# Designing a minibinder against a Microbacteriaceae ATP-binding protein

A phenylalanine on a target helix marks this binding site, a largely helical surface that mixes hydrophobic and charged side chains. The target is an ATP-binding protein from Microbacteriaceae, and its partner is a 90-residue minibinder.

Target: MSAARTEFDVPATVESLDVVQDRFAVWWDALGIDDVRLRFGLETALAEIAANIVEHTRRTDREAGRGYTVVLDATADELVAVLTDNGRPADVDLRAVTMADVDEESGRGLALAIAALDRLEHRHEDGHNIWTLACSR

Starting binder: MIKKKYKEVFKILEELIKAFKEESFQKFLKLNEEDIEEYAKREEEILKILKKDPNDEDALLELYKLRVFNRIVGNNLEELKKEVKKKKKK

Modelled complex:
Amino acid sequence: MSAARTEFDVPATVESLDVVQDRFAVWWDALGIDDVRLRFGLETALAEIAANIVEHTRRTDREAGRGYTVVLDATADELVAVLTDNGRPADVDLRAVTMADVDEESGRGLALAIAALDRLEHRHEDGHNIWTLACSR
Amino acid sequence: MIKKKYKEVFKILEELIKAFKEESFQKFLKLNEEDIEEYAKREEEILKILKKDPNDEDALLELYKLRVFNRIVGNNLEELKKEVKKKKKK
């Protein structure tokens, strides 16, 4: 199970959204987990956060040629995805999203991710937005 | 064809919402239902925009989001159907 960690870099472009799904599928299949609730939730949350990164980078940092790193890691107790970009700070309040912003596309995606996960965290540190998505297995 | 796919997915989600009692998963499923309705409305509009301007970056992002959504549902559909059957047996 220690070989259940994978890491990859993608450009922050629309095409990366398909790459992330391709790499998730390979990683998921290697785990041998038979839990569609878990897959459906984590796969959806990962896609929503990746789309938010692409959209945010496009609106704020387009000329920077920016990208993001995805780490997928499975332990005995937890599945974790970490997405790290180098974009400008995402001004997000995850509590406010769950209560208010379901009608906006970016707020709806975050609400989906929050509903799908046991833990969704965001921080901006040293020029990086770091998103942590976690589900108990 | 696209409408047929959305109808099938919607039906499975409705059955799951009835079958699963856990509040967080029900909320997740209901949000997915809302997305299906929204994507069904927007797909024609997105394609019309791209027909006029194939390089419209906003429409391209929306197209990729829609395609990824469809992939995720497609990847999970058969296993979700099995889950509905399991829960109905309880």
């Amino acid at each position: 199970m220690s070989a259940a960690r994978t890491e990859f870099d993608v450009p922050a472009t629309v095409e990366s959204l398909d790459v992330v799904q391709d790499r998730f599928a390979v990683w998921w299949d290697a785990l041998g987990i038979d839990d569609v609730r878990l897959r459906f939730g984590l796969e959806t949350a990962l896609a929503e956060i990746a789309a938010n990164i692409v959209e945010h980078t496009r609106r704020t940092d387009r000329e920077a040629g920016r990208g993001y790193t995805v780490v997928l890691d499975a332990t005995a107790d937890e599945l974790v995805a970490v997405l790290t970009d180098n974009g400008r700070p995402a001004d997000v309040d995850l509590r406010a999203v769950t209560m208010a912003d379901v009608d906006e596309e970016s707020g709806r995606g975050l609400a989906l991710a929050i509903a799908a996960l046991d833990r969704l965290e965001h921080r901006h540190e040293d020029g990086h937005n770091i998103w942590t998505l976690a589900c108990s297995r | 064809m696209i409408k047929k796919k959305y109808k099938e997915v919607f039906k499975i989600l409705e059955e799951l919402i009835k079958a699963f009692k856990e509040e967080s998963f029900q909320k997740f499923l209901k949000l997915n239902e809302e997305d299906i309705e929204e994507y069904a409305k927007r797909e024609e509009e997105i394609l019309k925009i791209l027909k006029k301007d194939p390089n419209d970056e906003d429409a391209l992002l929306e197209l990729y989001k829609l395609r990824v959504f469809n992939r995720i549902v497609g990847n999970n559909l058969e296993e979700l159907k099995k889950e509905v059957k399991k829960k109905k047996k309880k």

All structures and changes in binding here are computed, not measured. Each variant is compared with the reference, the best design so far, and its substitutions carry forward only if it becomes the new reference.

## 1. Position 20

Does the phenylalanine 20 to lysine variant lose affinity for the target?

Prediction: Yes, much affinity is lost. In a binder loop, Phe20 rests against target Arg37, which lysine only grazes. The binder shifts, and its Phe28 leaves target Gly41 and Thr44. A positive charge probably suits the arginine less well than an aromatic ring does.

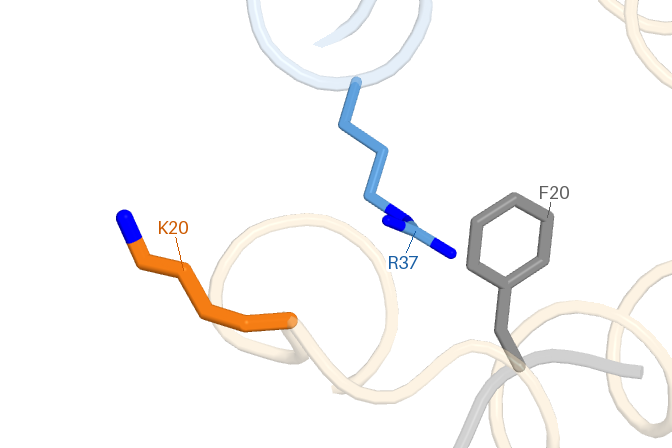
Phenylalanine 20 to lysine, with the old side chain gray, the new one orange and target Arg37 blue. Dashes in these pictures mark polar contacts in a single prediction; the discussion ignores those that don't recur across predictions.

## 2. Positions 24, 28, 32 and 80

Do serine 24 to alanine, phenylalanine 28 to tyrosine, asparagine 32 to glutamate and leucine 80 to tyrosine give the target a stronger partner?

Prediction: No, a weaker one. On binder helix 2, Phe28 nestles among target Phe40, Gly41, Thr44, Leu112, Ala115 and Ala116. In the shifted complex, Tyr28 meets target Arg108 and Leu112, while position 80 loses target Phe40. The largely nonpolar pocket may disfavor a hydroxyl, though no substitution is tested alone.

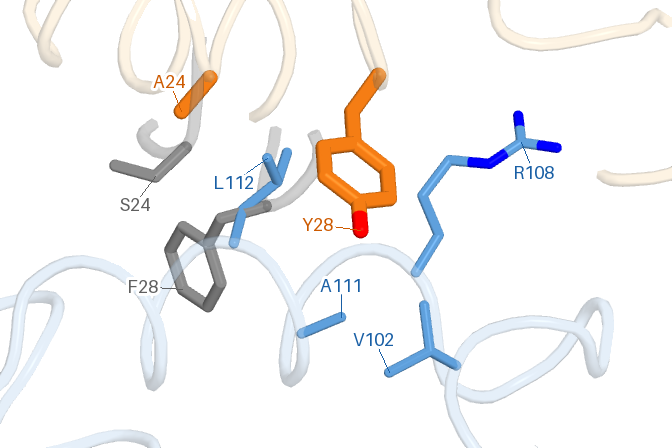
Phenylalanine 28 to tyrosine and serine 24 to alanine, with target Arg108, Ala111 and Leu112.

## 3. Position 64

If you tried tyrosine 64 to phenylalanine, what would you anticipate for binding?

Prediction: A decline. Tyr64, on binder helix 3, lies against target Val14, Glu15 and Asp18. The binder moves, and phenylalanine settles by target Leu17, Gln21, Ala47 and Ala51. The hydroxyl may help keep the ring beside the acidic residues.

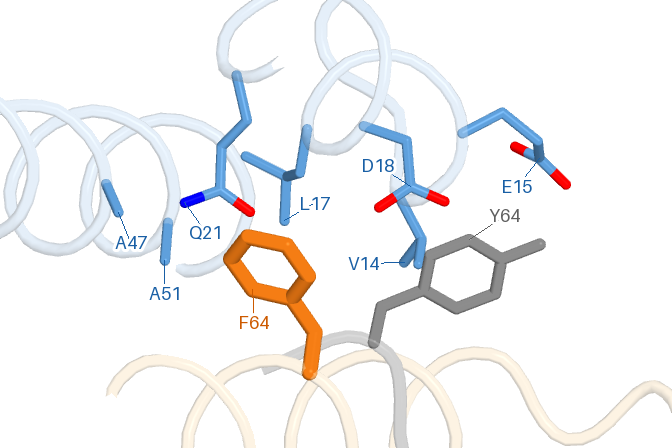
Tyrosine 64 to phenylalanine, with target Val14, Glu15, Leu17, Asp18 and Gln21.

## 4. Position 24

Does binding survive serine 24 to arginine intact?

Prediction: Yes, and it improves. Ser24, on binder helix 2, only brushes target Ala115. Arginine hydrogen-bonds to the target backbone at Ala115 and Leu117 and forms a salt bridge with Asp118. Its reach and positive charge plausibly explain the gain. This variant becomes the reference.

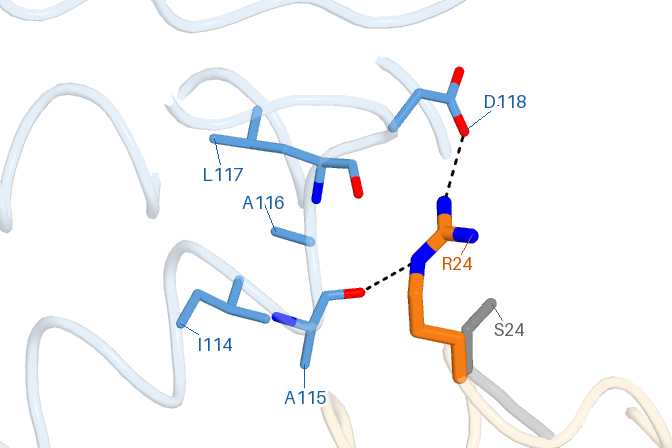
Serine 24 to arginine, with target Ala115, Leu117 and Asp118.

## 5. Positions 22, 25, 27 and 75

Are glutamate 22 to aspartate, phenylalanine 25 to leucine, lysine 27 to isoleucine and asparagine 75 to threonine harmful or helpful to the complex?

Prediction: Very harmful. Binder Leu25 still meets target Arg37, but Asp22 loses the salt bridge to it. Ile27 loosens from target Ala115, and Thr75 drops the hydrogen bond to target Glu43. The shorter side chains may collectively lack reach.

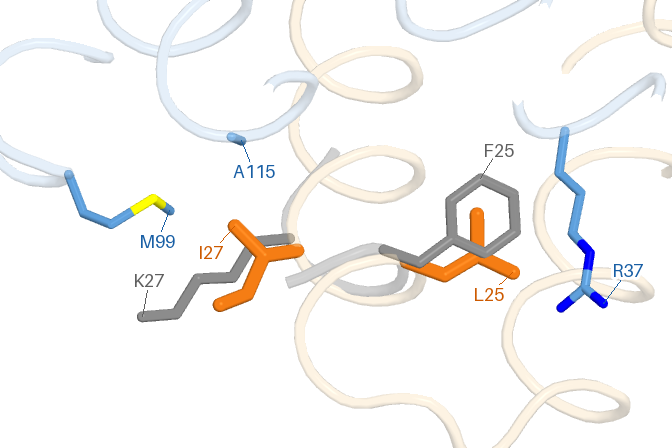
Phenylalanine 25 to leucine and lysine 27 to isoleucine, with target Arg37 and Ala115.

## 6. Position 72

For binding, is the isoleucine 72 to valine variant an upgrade or a downgrade?

Prediction: A downgrade. Ile72, on binder helix 3, spans target Gln21, Phe40 and Glu43. Valine loses Gln21 and the binder repositions, suggesting that isoleucine's extra carbon helps seat the helix.

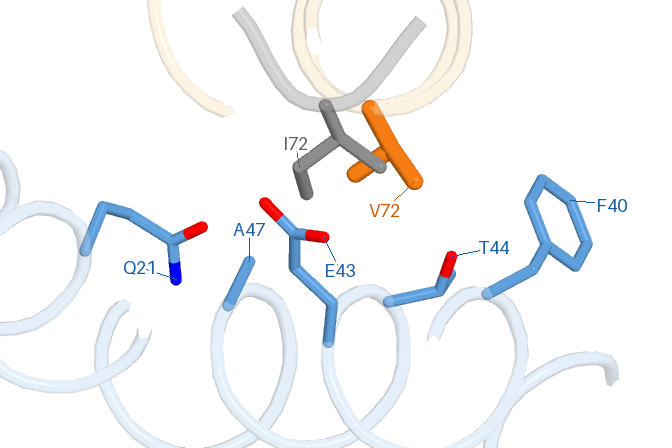
Isoleucine 72 to valine, with target Gln21, Phe40 and Glu43.

## 7. Position 31

Does the leucine 31 to isoleucine variant lose affinity?

Prediction: Yes, affinity is lost. Leu31, on binder helix 2, fits against target Ala111 and Leu112, whereas isoleucine merely skims Arg108. The binder shifts and its Arg24 loses its hydrogen bonds to the target backbone. Both side chains are equally large, so the branching probably matters.

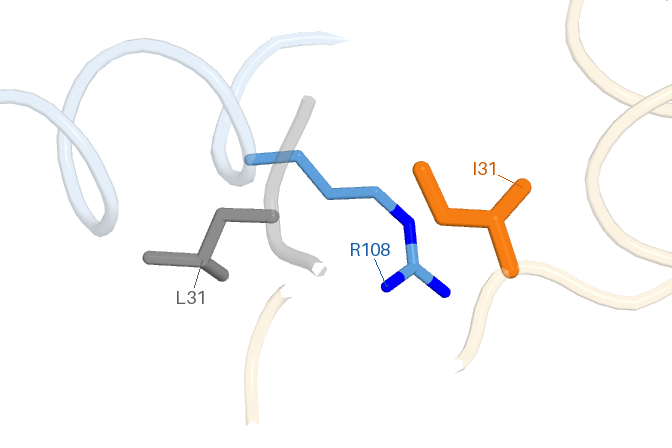
Leucine 31 to isoleucine, with target Arg108.

## 8. Positions 13, 22, 25 and 68

Do leucine 13 to proline, glutamate 22 to leucine, phenylalanine 25 to threonine and valine 68 to phenylalanine make a stronger partner?

Prediction: No, a far weaker one. In the reference, binder Glu22 and Phe25 engage target Arg37, and Val68 sits against target Leu17 and Gln21. The variant cannot be placed reliably, so contacts offer no explanation. Proline might disrupt binder helix 1, or Phe68 might crowd the interface.

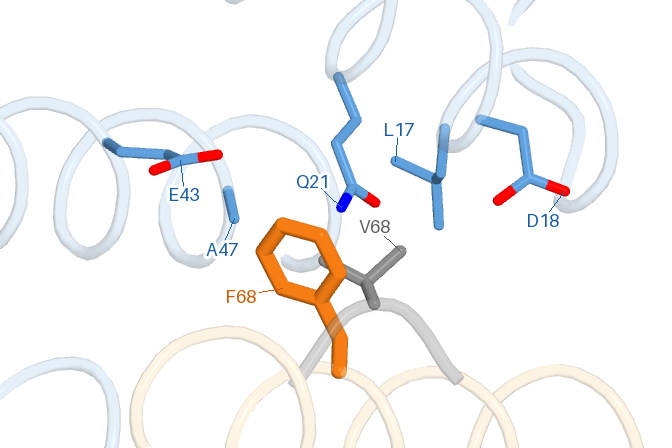
Valine 68 to phenylalanine, with target Leu17 and Gln21.

## 9. Positions 28, 57, 71 and 83

What would you anticipate from phenylalanine 28 to tyrosine, glutamate 57 to lysine, arginine 71 to proline and glutamate 83 to aspartate?

Prediction: A steep decline in binding. Binder Tyr28 again leaves target Phe40. Lys57 trades salt bridges with target Arg58 and Arg62 for pairing with Glu15, and Asp83 loses target Val36. Pro71 gives up salt bridges to target Asp18 and Asp22 and may kink helix 3. Any of these could contribute.

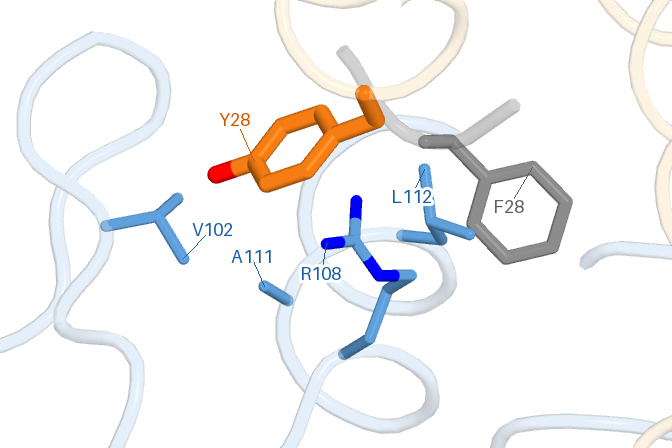
Phenylalanine 28 to tyrosine, with target Arg108, Ala111 and Leu112.

## 10. Position 68

Does binding survive valine 68 to asparagine intact?

Prediction: No, it weakens greatly. Val68, on binder helix 3, contacts target Leu17 and Gln21. Asparagine instead hydrogen-bonds to target Glu48, and the displaced binder's Phe28 leaves target Phe40. The new polar bond apparently cannot replace nonpolar packing.

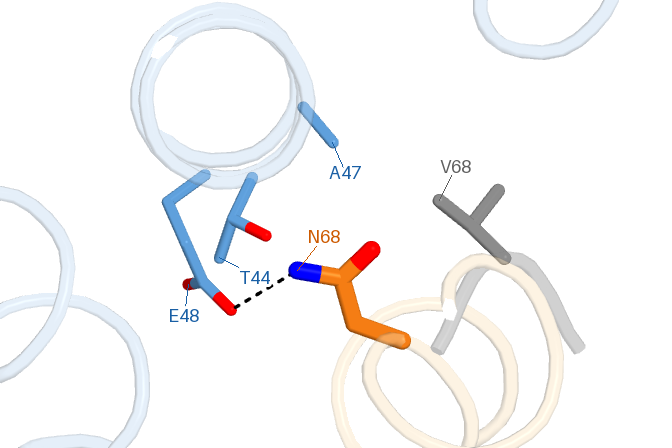
Valine 68 to asparagine, with target Thr44, Ala47 and Glu48.

## 11. Positions 24, 25, 29 and 62

Are arginine 24 to lysine, phenylalanine 25 to asparagine, leucine 29 to asparagine and glutamate 62 to glutamine harmful or helpful?

Prediction: Very harmful to binding. Binder Lys24 only grazes target Ala115 and Asp118, while Asn25 and Asn29 lose touch with target Arg37 and Phe40, respectively. Gln62 gains a hydrogen bond to target Glu55. Stripping hydrophobic surface from helix 2 may outweigh that gain.

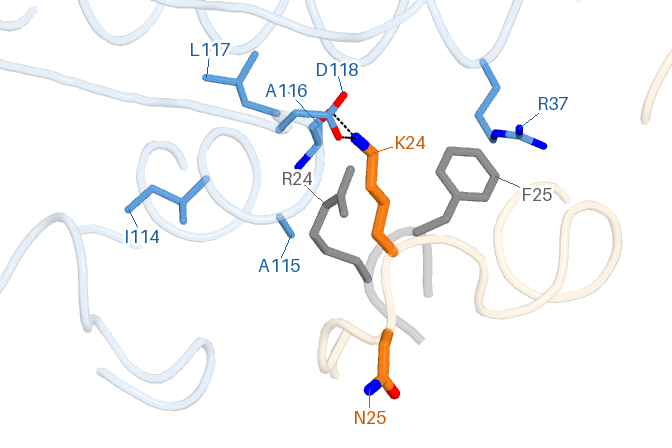
Arginine 24 to lysine and phenylalanine 25 to asparagine, with target Arg37, Ala115 and Asp118.

## 12. Positions 24, 25, 72 and 80

Is combining arginine 24 to methionine, phenylalanine 25 to tryptophan, isoleucine 72 to histidine and leucine 80 to valine an upgrade or a downgrade?

Prediction: A large downgrade in binding. Binder Met24 still touches target Ala115 but lacks arginine's polar bonds, and Val80 loses target Val36 and Phe40. In the altered arrangement, Trp25 reaches target Phe40 and His72 hydrogen-bonds to target Glu43, apparently without compensating.

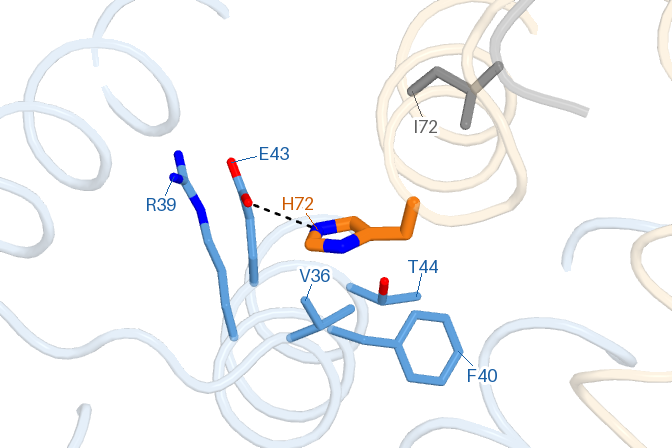
Isoleucine 72 to histidine, with target Arg39, Phe40 and Glu43.

## 13. Positions 27, 29, 58 and 61

Does a variant with lysine 27 to isoleucine, leucine 29 to alanine, aspartate 58 to glutamate and leucine 61 to isoleucine lose affinity?

Prediction: Yes, a great deal. Binder Ile27 loosens from target Ala115, Ala29 loses a light touch on target Phe40, and Glu58 lacks aspartate's salt bridge to target Arg59. Ile61 keeps target Val14 and Glu55 and adds Arg58. These modest changes do not readily explain so large a loss.

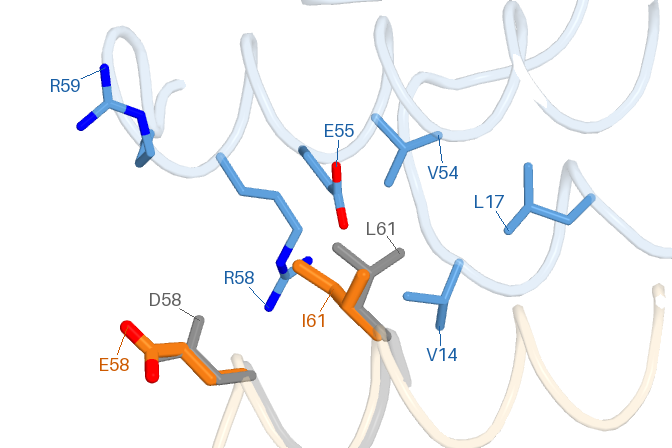
Leucine 61 to isoleucine and aspartate 58 to glutamate, with target Val14, Glu55, Arg58 and Arg59.

## 14. Position 24

Could you check whether arginine 24 to lysine gives the target a stronger partner than the reference?

Prediction: No, a roughly equivalent one. Lysine keeps the contact with target Ala115 and the backbone hydrogen bond to Leu117, though not the Asp118 salt bridge. A long, positive side chain seems sufficient, so this substitution alone is unlikely to explain variant 11.

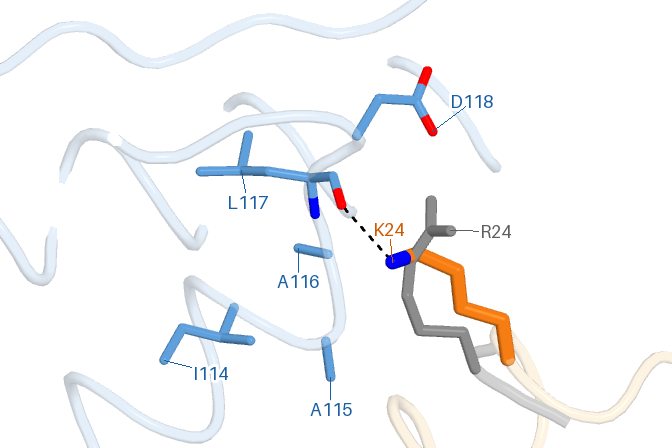
Arginine 24 to lysine, with target Ala115, Leu117 and Asp118.

## 15. Position 57

If you tried glutamate 57 to valine, what would you anticipate for binding?

Prediction: A sharp decline. Glu57, on binder helix 3, forms salt bridges with target Arg58 and Arg62. Valine still touches Arg58 but cannot pair with its charge, and the binder shifts. Those bridges also vanish in variant 14 at no apparent cost, so their loss is at most a partial explanation.

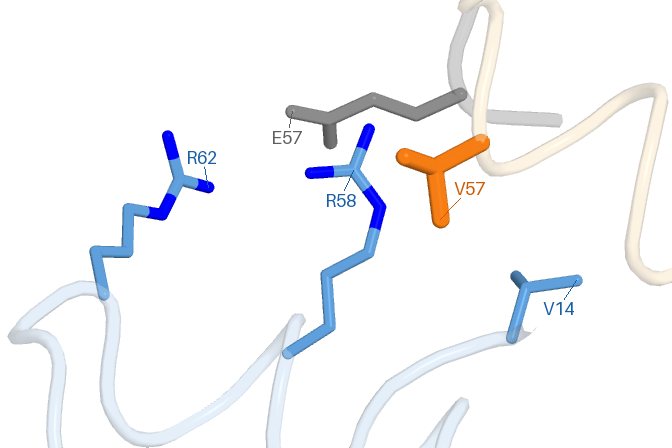
Glutamate 57 to valine, with target Arg58 and Arg62.

## 16. Positions 38, 61, 66 and 77

Does binding survive glutamate 38 to aspartate, leucine 61 to tyrosine, leucine 66 to isoleucine and leucine 77 to alanine intact?

Prediction: Yes, and it improves. Binder Asp38 forms a salt bridge with target Arg108, which glutamate hardly touches. Tyr61 keeps target Val14 and Glu55 and extends over Val54 and Arg58. Ala77 newly meets target Phe40, while position 66 still makes no lasting contact. Broader packing and the new charge pair may both help, but their effects cannot be separated. This variant becomes the reference.

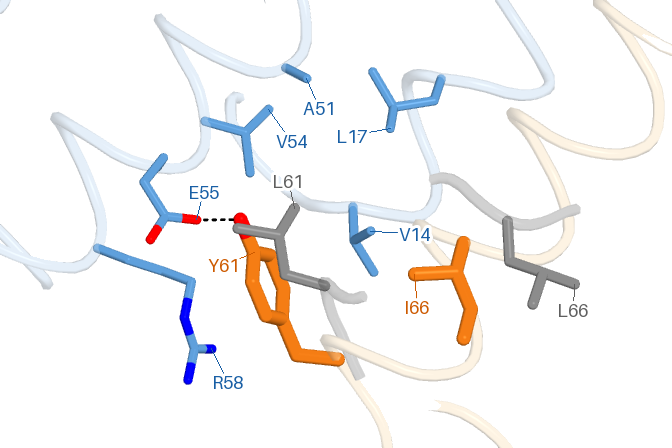
Leucine 61 to tyrosine and leucine 66 to isoleucine, with target Val14, Val54, Glu55 and Arg58.

## 17. Positions 24, 32, 35 and 64

Are arginine 24 to lysine, asparagine 32 to alanine, aspartate 35 to threonine and tyrosine 64 to lysine harmful or helpful to the complex?

Prediction: Very harmful. Binder positions 24, 32 and 35 all disengage, ending salt bridges to target Asp118 and Arg108. Lys64 pairs with target Asp18 but loses the ring's packing against Glu15 and Asp18. Since Lys24 alone is tolerated in variant 14, the other substitutions or the combination probably cause the loss.

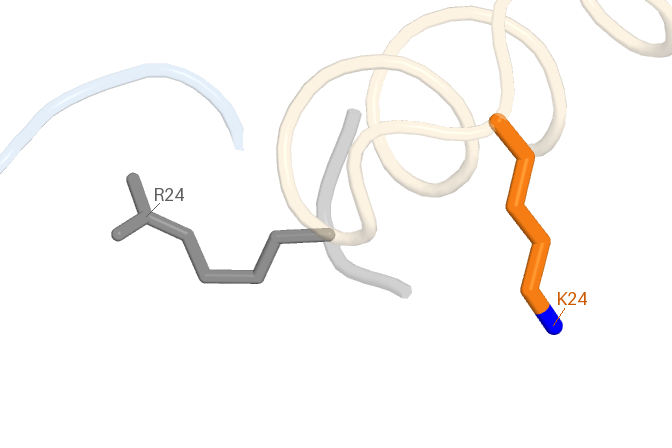
Arginine 24 to lysine, with no target residue near enough to draw.

## The resulting design

Variant 16 is the best overall, with a confidently modelled interface and better predicted binding than the start. It carries serine 24 to arginine, glutamate 38 to aspartate, leucine 61 to tyrosine, leucine 66 to isoleucine and leucine 77 to alanine.

Final binder: MIKKKYKEVFKILEELIKAFKEERFQKFLKLNEEDIEDYAKREEEILKILKKDPNDEDALYELYKIRVFNRIVGNNAEELKKEVKKKKKK

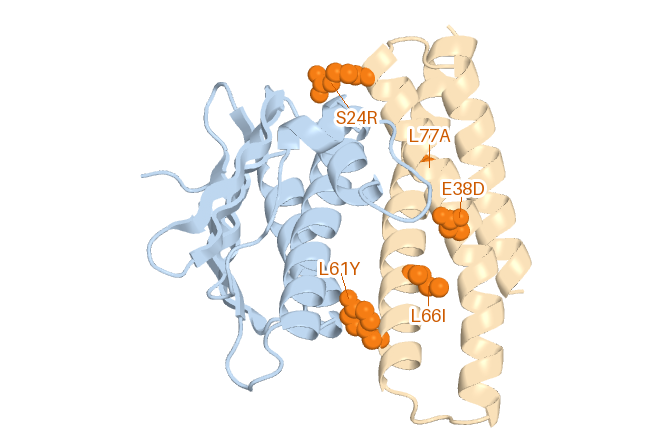
The final complex, with the target pale blue, the binder pale orange and side chains that differ from the start as orange spheres.

## What does this target want from a binder?

The predictions favor hydrophobic packing from binder helices 2 and 3, bordered by complementary charges. On helix 2, Phe28 fills the pocket between target Phe40 and Leu112, and Leu31 covers target Ala111 and Leu112. Position 24 favors arginine or lysine, long enough to reach the target backbone at Leu117. Binder Glu22 and Phe25 meet target Arg37, and acidic residues at 34, 35 and 38 meet target Arg108, although none of these is tested alone.

On helix 3, single substitutions support keeping glutamate at 57, tyrosine at 64, nonpolar valine at 68 and isoleucine at 72. Tyr61 and Ala77 are favored as part of a group.

The predictions argue against lysine at 20, isoleucine at 31, valine at 57 or 72, phenylalanine at 64 and asparagine at 68. Tyrosine at 28 and prolines within helices are also suspect, though seen only in combinations. Even conservative substitutions can move the whole binder in these models, so a new contact is worth weighing against those lost elsewhere.